# Point mutations in a minibinder against a DUF302 domain-containing protein

The target is a DUF302 domain-containing protein from Actinomycetota, and the sequence used may represent one domain of it. The binder is a helical miniprotein of 93 residues.

Target sequence: MPSHPTPRSQSMSYTHTVTVSLSYDDAVARTREALAEHGFGVLTEIDIRATFAKKLGQEAADAVGDYVILGACNPGLASKALGAEPEMGALLPCNVVVRRGPGAERTTVETIDPQTMVQLGESDQVREVAEDADARLRAALAAIAGAKNIDV

Starting binder sequence: MSLKELFRAILEAEDAEELRRLYREALEQVKEELRRRGRLSPERIEERADNLLFDFEHGFERAWLREGVEKSERDRFKRQQVETLDYLLRRHQ

Folding the sequences together gives this model.
Amino acid sequence: MPSHPTPRSQSMSYTHTVTVSLSYDDAVARTREALAEHGFGVLTEIDIRATFAKKLGQEAADAVGDYVILGACNPGLASKALGAEPEMGALLPCNVVVRRGPGAERTTVETIDPQTMVQLGESDQVREVAEDADARLRAALAAIAGAKNIDV
Amino acid sequence: MSLKELFRAILEAEDAEELRRLYREALEQVKEELRRRGRLSPERIEERADNLLFDFEHGFERAWLREGVEKSERDRFKRQQVETLDYLLRRHQ
């Protein structure tokens, strides 16, 4: 019964998320391929586990587990967004996370919800770009999730 | 070199220019194999390859061309690039 607000309302979420039965490394490779399929290249990569191991020590690295942030970019969309609102670069590129925490039985793939850009941007052009990016990122996530559905 | 041999060579490469050359050769062989299979239009093959090359080149700048990059980061980069190409082939058999 939805008569009570839930503490984890999904309408407040800033990500699109799927989980898959792939290993972490396979999920990263699948994510890169799906992003390429849907018009994104990867501009940046931040290996959080490796960074924490180096800067904070092994206990911090083990606590976060496997965790990478990929900066996905469609240059045409980025050009339109920055042309309309140069400050949108503070929200770009679109981050895509692949993570598998300690003890996790599945790997999680998450993208930024580009509607965050719509809520923060002020132009119709940014809205159009965000809607296009959203459609592409959701299609990429669906493709990633579908690899396990094929096995079922 | 076969594609399997190219993948092995990429994983073993220690020289930046050799790695770049091997990756580009592997990508061209992946494109040719996708063309032969006929499951993707030529335009889709080129677009995917362009995006993967874009991914590679930016990662290559981060993982190989900057000073102080650790061997483990270089090895992870090579592994991820090979796995991505392999996944593309498996998806379009």
């Amino acid at each position: 019964m939805p008569s009570h607000p839930t503490p984890r309302s999904q309408s407040m979420s800033y990500t699109h998320t799927v989980t898959v039965s792939l290993s972490y490394d396979d999920a990263v490779a699948r994510t890169r391929e799906a992003l390429a399929e849907h018009g994104f290249g990867v501009l940046t990569e931040i290996d959080i586990r490796a960074t924490f191991a180096k800067k904070l020590g092994q206990e911090a690295a083990d606590a976060v587990g496997d965790y990478v942030i990929l900066g996905a970019c469609n240059p045409g969309l980025a050009s339109k967004a920055l042309g309309a609102e140069p400050e949108m670069g503070a929200l770009l590129p679109c981050n895509v996370v692949v993570r598998r925490g300690p003890g996790a039985e599945r790997t999680t793939v998450e993208t930024i919800d580009p509607q965050t850009m719509v809520q923060l941007g002020e132009s119709d052009q940014v809205r159009e770009v965000a809607e296009d990016a959203d459609a592409r990122l959701r299609a990429a996530l669906a493709a990633i999730a579908g690899a396990k559905n094929i096995d079922v | 070199m076969s594609l399997k041999e190219l993948f092995r060579a990429i994983l073993e490469a220690e020289d930046a220019e050799e790695l770049r050359r091997l990756y580009r050769e592997a990508l061209e062989q992946v494109k040719e194999e996708l063309r032969r299979r006929g499951r993707l239009s030529p335009e889709r093959i080129e677009e995917r390859a362009d995006n993967l090359l874009f991914d590679f080149e930016h990662g290559f700048e981060r993982a190989w061309l900057r000073e102080g990059v650790e061997k483990s980061e270089r090895d992870r980069f090579k592994r991820q690039q090979v796995e991505t190409l392999d996944y593309l082939l498996r998806r379009h058999q």

The site on the target consists mainly of a helix face running from Asp25 to Glu37, a loop containing Gly39 and Phe40, and a strand from Gly41 to Glu45, with Ile150 near the C terminus also contributing. All structures and changes in binding described here are computed predictions, and none has been measured. Each trial is compared with the working design, the best variant up to that point.

## 1. p.Arg48Asn

The mutation p.Arg48Asn, in binder helix 3, is predicted to weaken binding. A long, positively charged side chain gives way to a short neutral amide. Neither this variant nor the starting design can be placed reliably on the target, so contacts cannot explain the difference.

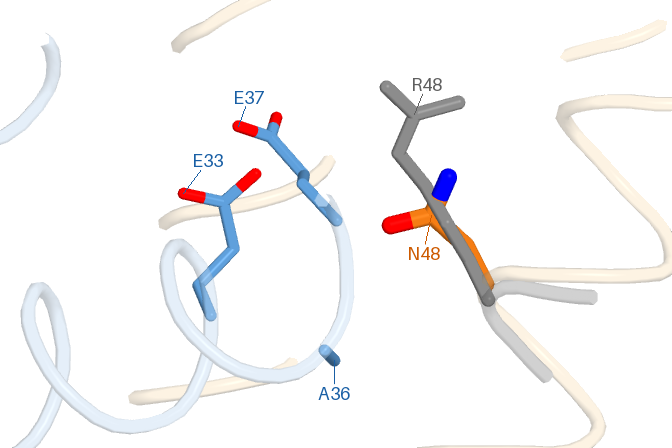
The site of p.Arg48Asn, with the old side chain in gray, the new one in orange, and target Glu33, Ala36 and Glu37 in blue. Each close-up shows one of several predicted models, with close polar atoms joined by dashes; the discussion ignores those that don't recur across predictions.

## 2. p.Arg48Lys

At the same position, p.Arg48Lys gives a poorer predicted binder than the starting design. Lysine keeps the positive charge but lacks arginine's broad guanidinium group. The binding mode remains uncertain, and the loss cannot be traced to a particular interaction.

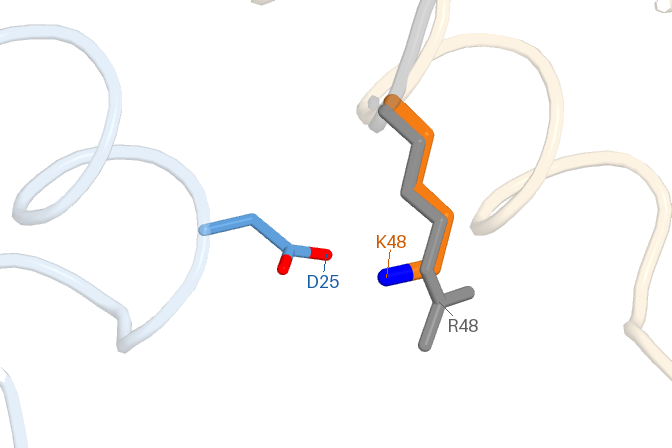
View of p.Arg48Lys with target Asp25, the old binder superimposed on the new pose.

## 3. p.Phe54Glu

Also in helix 3, p.Phe54Glu is a predicted loss. Replacing an aromatic ring with a carboxylate removes nonpolar surface and adds negative charge against a site rich in acids. Either could be unfavorable, but neither complex is modelled well enough to tell.

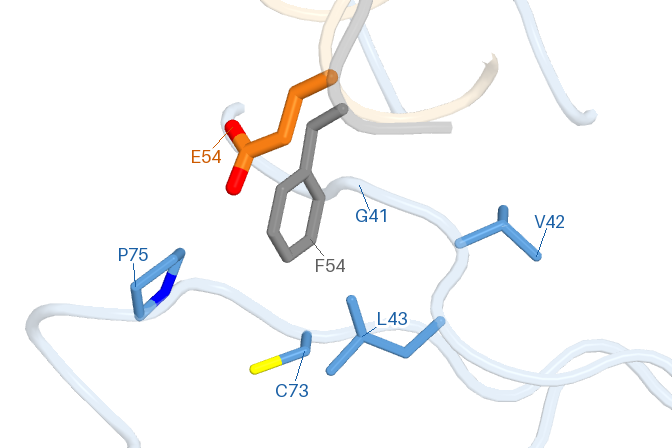
View of p.Phe54Glu with target Gly41, Val42, Leu43, Cys73 and Pro75.

## 4. p.Arg91Phe

In binder helix 4, p.Arg91Phe is expected to hurt binding. Phenylalanine cannot form the salt bridges or side-chain hydrogen bonds available to arginine. Without a dependable placement for either design, it is unclear whether that matters here.

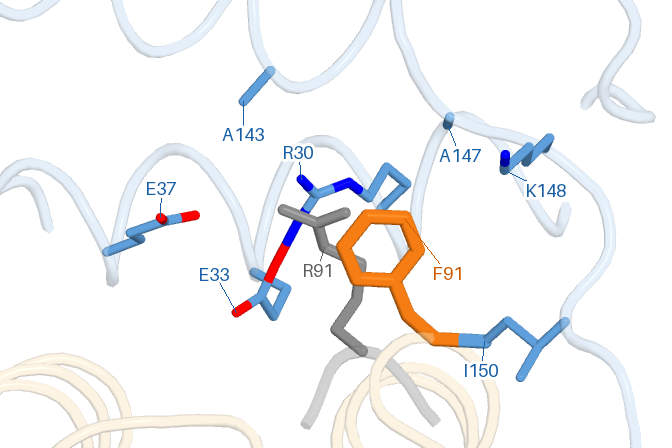
View of p.Arg91Phe with target residues including Arg30, Glu33, Glu37 and Ile150.

## 5. p.Glu83Phe

The helix 4 variant p.Glu83Phe is a poorer predicted binder. It exchanges an acid for a bulky hydrophobic ring, and its position on the target is too uncertain to suggest a cause. The starting sequence remains the working design.

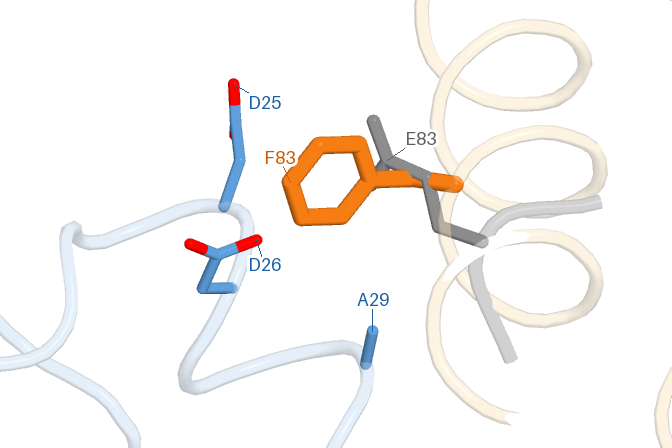
View of p.Glu83Phe with target Asp25, Asp26 and Ala29.

## 6. p.Asp86Arg

One turn further along helix 4, p.Asp86Arg is predicted to strengthen binding greatly and is carried forward. The binder now adopts a defined position, yet Arg86 has no consistent partner on the target, so direct contacts do not explain the gain. The charge reversal may suit the acidic site at longer range, or it may act through the binder's own structure.

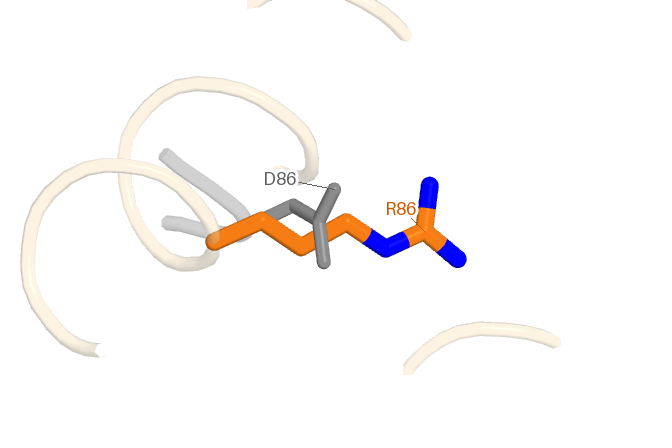
View of p.Asp86Arg, with no target residue near enough to be drawn.

## 7. p.Gln80Asn

Against the new working design, p.Gln80Asn in helix 4 is predicted to weaken binding. Binder Gln80 hydrogen-bonds to the backbone of target Asp25 and Ala29 and rests against Val28. Asn80 keeps only the Val28 contact, and binder Asn51 also loses touch with target Gly39. Shorter by one methylene, the amide probably cannot reach the backbone.

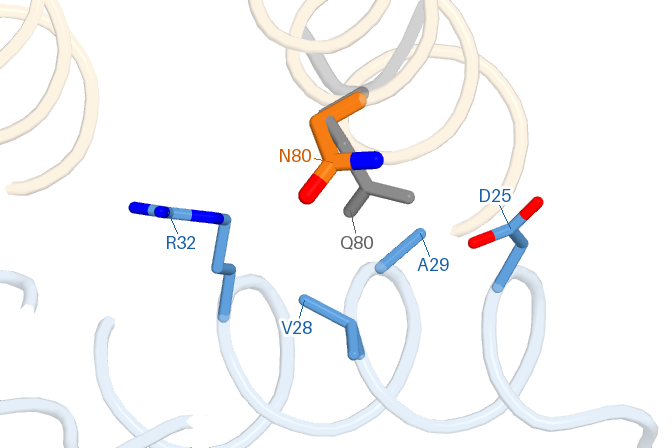
View of p.Gln80Asn with target Asp25, Val28, Ala29 and Arg32.

## 8. p.Glu83Lys

The mutation p.Glu83Lys brings a large predicted gain and joins the working design. Binder Glu83 sits close to the like charge of target Asp26, whereas Lys83 forms a salt bridge with that residue and also lies against Ala29 and Val152. Binder Tyr87 gains contact with target Ile150. Turning repulsion into attraction is the likely cause. Simply removing the acid with phenylalanine does not help, although that trial uses the starting background.

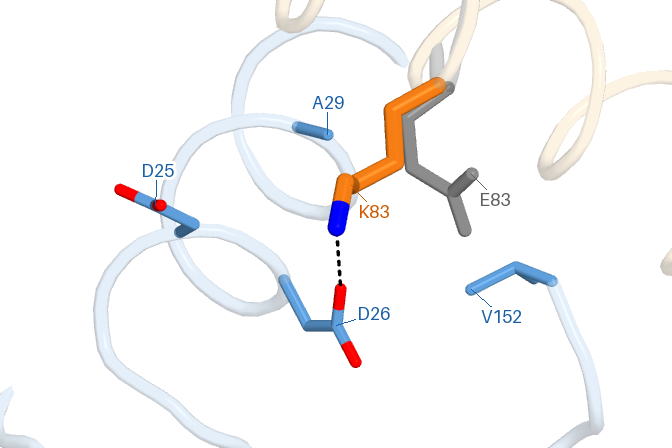
View of p.Glu83Lys with target Asp25, Asp26, Ala29 and Val152.

## 9. p.His58Ala

In helix 3, p.His58Ala leaves predicted binding about the same and is not retained. Both histidine and alanine touch target Leu43, and the variant adds a hydrogen bond from binder Tyr87 to target Asp26. The imidazole ring appears dispensable, since a methyl group preserves the contact.

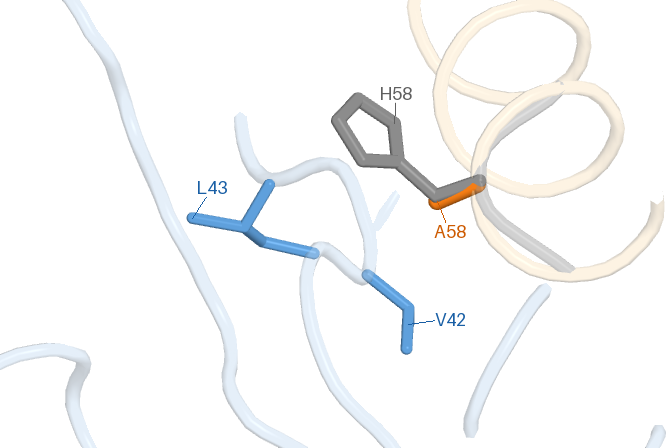
View of p.His58Ala with target Val42 and Leu43.

## 10. p.Asp55Trp

The helix 3 mutation p.Asp55Trp is expected to hurt binding severely. Binder Asp55 fits against target Arg32 and Val42 and forms a salt bridge with the arginine. With tryptophan, the binder no longer has a reliable placement. The loss of the ion pair, the bulk of the indole, or both could be responsible.

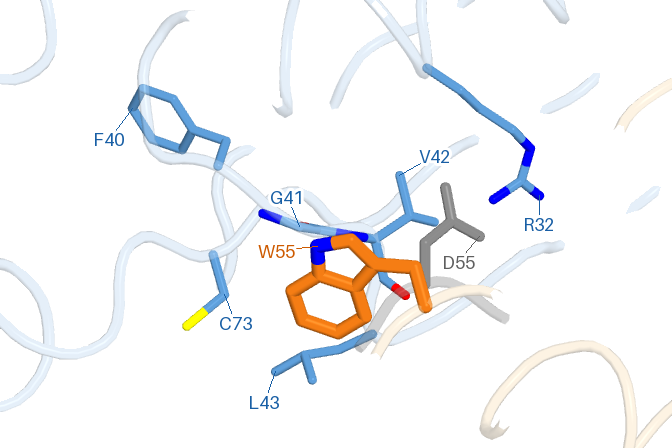
View of p.Asp55Trp with target residues including Arg32, Phe40, Val42 and Leu43.

## 11. p.Arg48Ile

With p.Arg48Ile, the design is a better predicted binder, and the mutation is kept. Binder Arg48 forms a salt bridge with target Glu37. Ile48 gives up that pairing but stays against Glu37 and also covers Ala36. Meanwhile, binder Arg44 gains a hydrogen bond to the Glu37 backbone, and binder His92 now touches and hydrogen-bonds to the same glutamate. A compact hydrophobic side chain plausibly suits the Ala36 methyl group while letting other residues engage the acid.

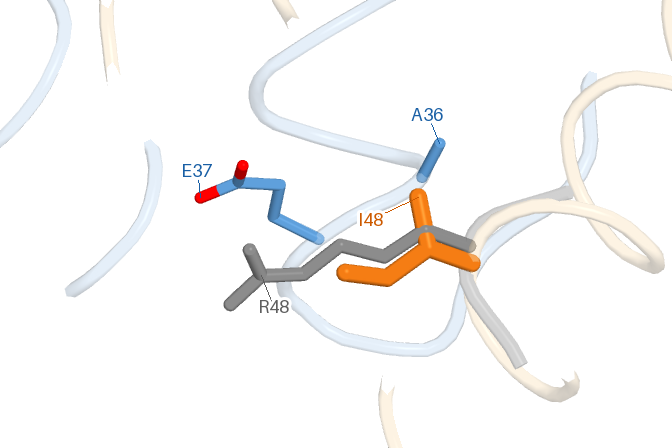
View of p.Arg48Ile with target Ala36 and Glu37.

## 12. p.Arg62Gln

Further along helix 3, p.Arg62Gln is a predicted loss. Binder Arg62 lies along target Thr44 and Glu45, hydrogen-bonds to the Leu43 backbone and pairs with the Glu45 charge. Gln62 only grazes Glu45. Glutamine seems to lack both the reach and the charge needed to hold this part of the strand.

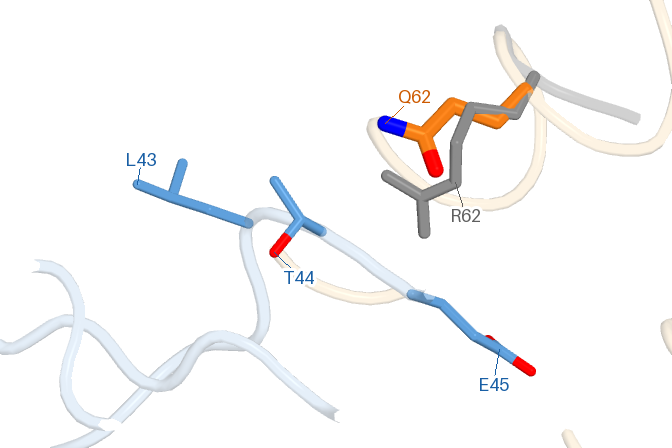
View of p.Arg62Gln with target Leu43, Thr44 and Glu45.

## 13. p.Gln80Phe

The variant p.Gln80Phe is a much poorer predicted binder. The ring contacts target Asp25 and Val28 but cannot reproduce glutamine's hydrogen bonds to the Asp25 and Ala29 backbone. Binder Arg62 also ends up near the like charge of target Arg32. Together with the asparagine result, this suggests that position 80 needs a polar group at a suitable distance from the helix.

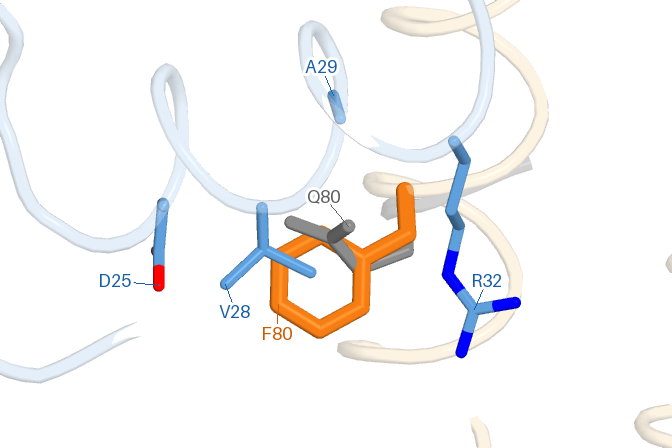
View of p.Gln80Phe with target Asp25, Val28, Ala29 and Arg32.

## 14. p.Asp55Phe

The mutation p.Asp55Phe is predicted to weaken binding sharply. Phe55 still meets target Val42 but loses both the salt bridge and the contact with Arg32. Binder Ile48 also separates from target Ala36, and binder Phe54 from Val42. The ring therefore appears to disturb the seating of helix 3 as well as removing a favorable charge.

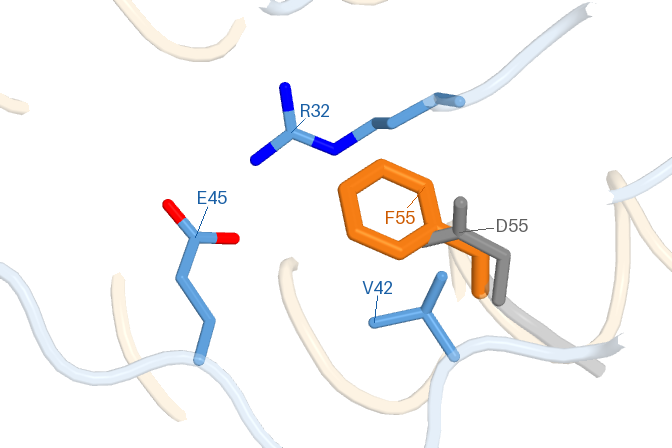
View of p.Asp55Phe with target Arg32, Val42 and Glu45.

## 15. p.Ile48Gln

At position 48, p.Ile48Gln is expected to hurt binding. Gln48 stays against target Glu37 but no longer covers Ala36, and binder His92 loses its hydrogen bond and contact with Glu37. This undoes several features that accompany isoleucine, supporting the inference that a nonpolar side chain suits this spot better than a flexible polar one.

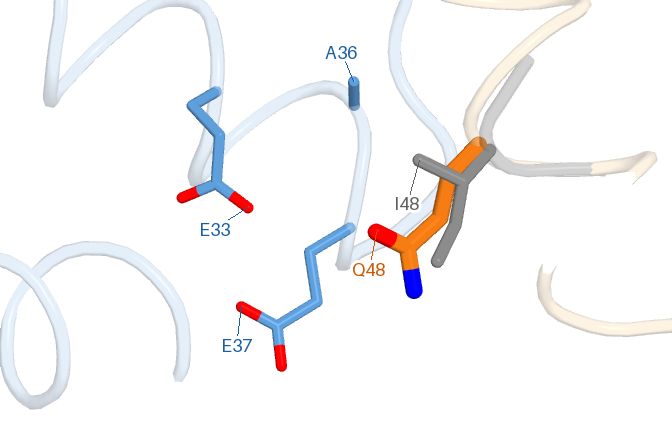
View of p.Ile48Gln with target Glu33, Ala36 and Glu37.

## 16. p.Asp55Glu

The mutation p.Asp55Glu causes a large predicted loss. Glu55 keeps the salt bridge with target Arg32 and the contact with Val42, but binder Phe54 no longer touches Val42. That change seems modest for so large an effect, so the contacts explain it only in part. The extra methylene may hold the helix away from the strand, consistent with the losses for both aromatic replacements.

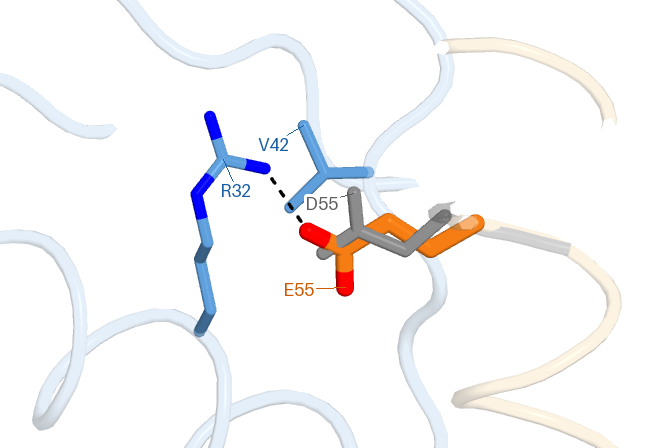
View of p.Asp55Glu with target Arg32 and Val42.

## 17. p.Glu12Ala

In binder helix 1, p.Glu12Ala is essentially neutral for predicted binding and is not adopted. Neither side chain makes a persistent contact with the target. Removing an acid here has little effect, which suggests that making the binder more positive is not sufficient in itself.

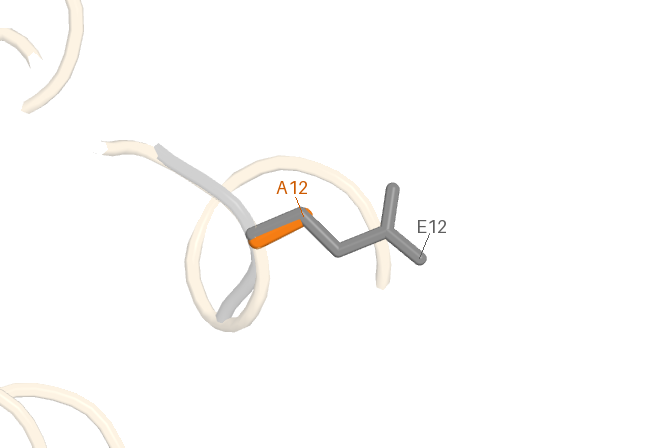
View of p.Glu12Ala, with no target residue near enough to be drawn.

## 18. p.Arg76Lys

With p.Arg76Lys in helix 4, predicted binding is about unchanged, and the working design keeps arginine. Binder Arg76 only brushes target Asp25, whereas Lys76 forms a salt bridge with target Asp47. The new ion pair brings no evident benefit, perhaps because its attraction is offset by the cost of ordering and desolvating a flexible side chain.

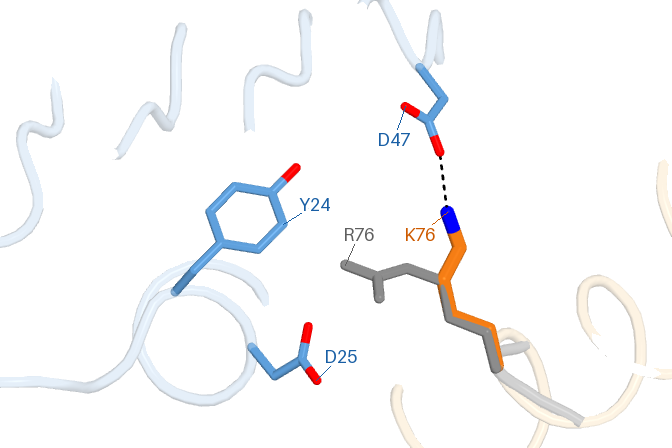
View of p.Arg76Lys with target Tyr24, Asp25 and Asp47.

## The final design and what the predictions favor

The best design overall is p.Arg48Ile/p.Glu83Lys/p.Asp86Arg. It is a far better predicted binder than the starting sequence and has a well-defined modelled interface formed by helices 3 and 4.

Final binder sequence: MSLKELFRAILEAEDAEELRRLYREALEQVKEELRRRGRLSPERIEEIADNLLFDFEHGFERAWLREGVEKSERDRFKRQQVKTLRYLLRRHQ

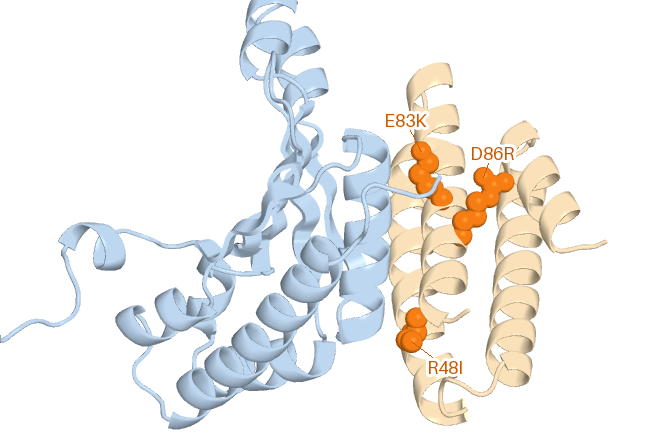
The whole final complex, with the target in pale blue, the binder in pale orange, and the side chains that differ from the start as orange spheres.

On binder helix 3, the predictions favor a compact hydrophobic residue at position 48 against target Ala36, aspartate at 55 to pair with Arg32, and arginine at 62 to reach Glu45 and the strand backbone. Binder Phe54 covers target Gly41 to Leu43, and binder Asn51 hydrogen-bonds to the Ala36 backbone.

On helix 4, they favor glutamine at 80 for the backbone of the target helix, lysine at 83 opposite target Asp26, and arginine over aspartate at 86, for reasons the contacts leave open. Binder Tyr87 spreads across the target helix and Ile150, while binder Arg91 and His92 join Arg44 of helix 3 around target Glu37. The roles of binder residues 44, 51, 87 and 92 rest on the modelled structure alone.

Positions 12, 58 and 76 tolerate the replacements tried. The predictions disfavor any of the larger side chains tried at 55, even another acid, as well as a shorter amide or an aromatic ring at 80, a neutral amide at 62, and a negative charge facing target Asp26.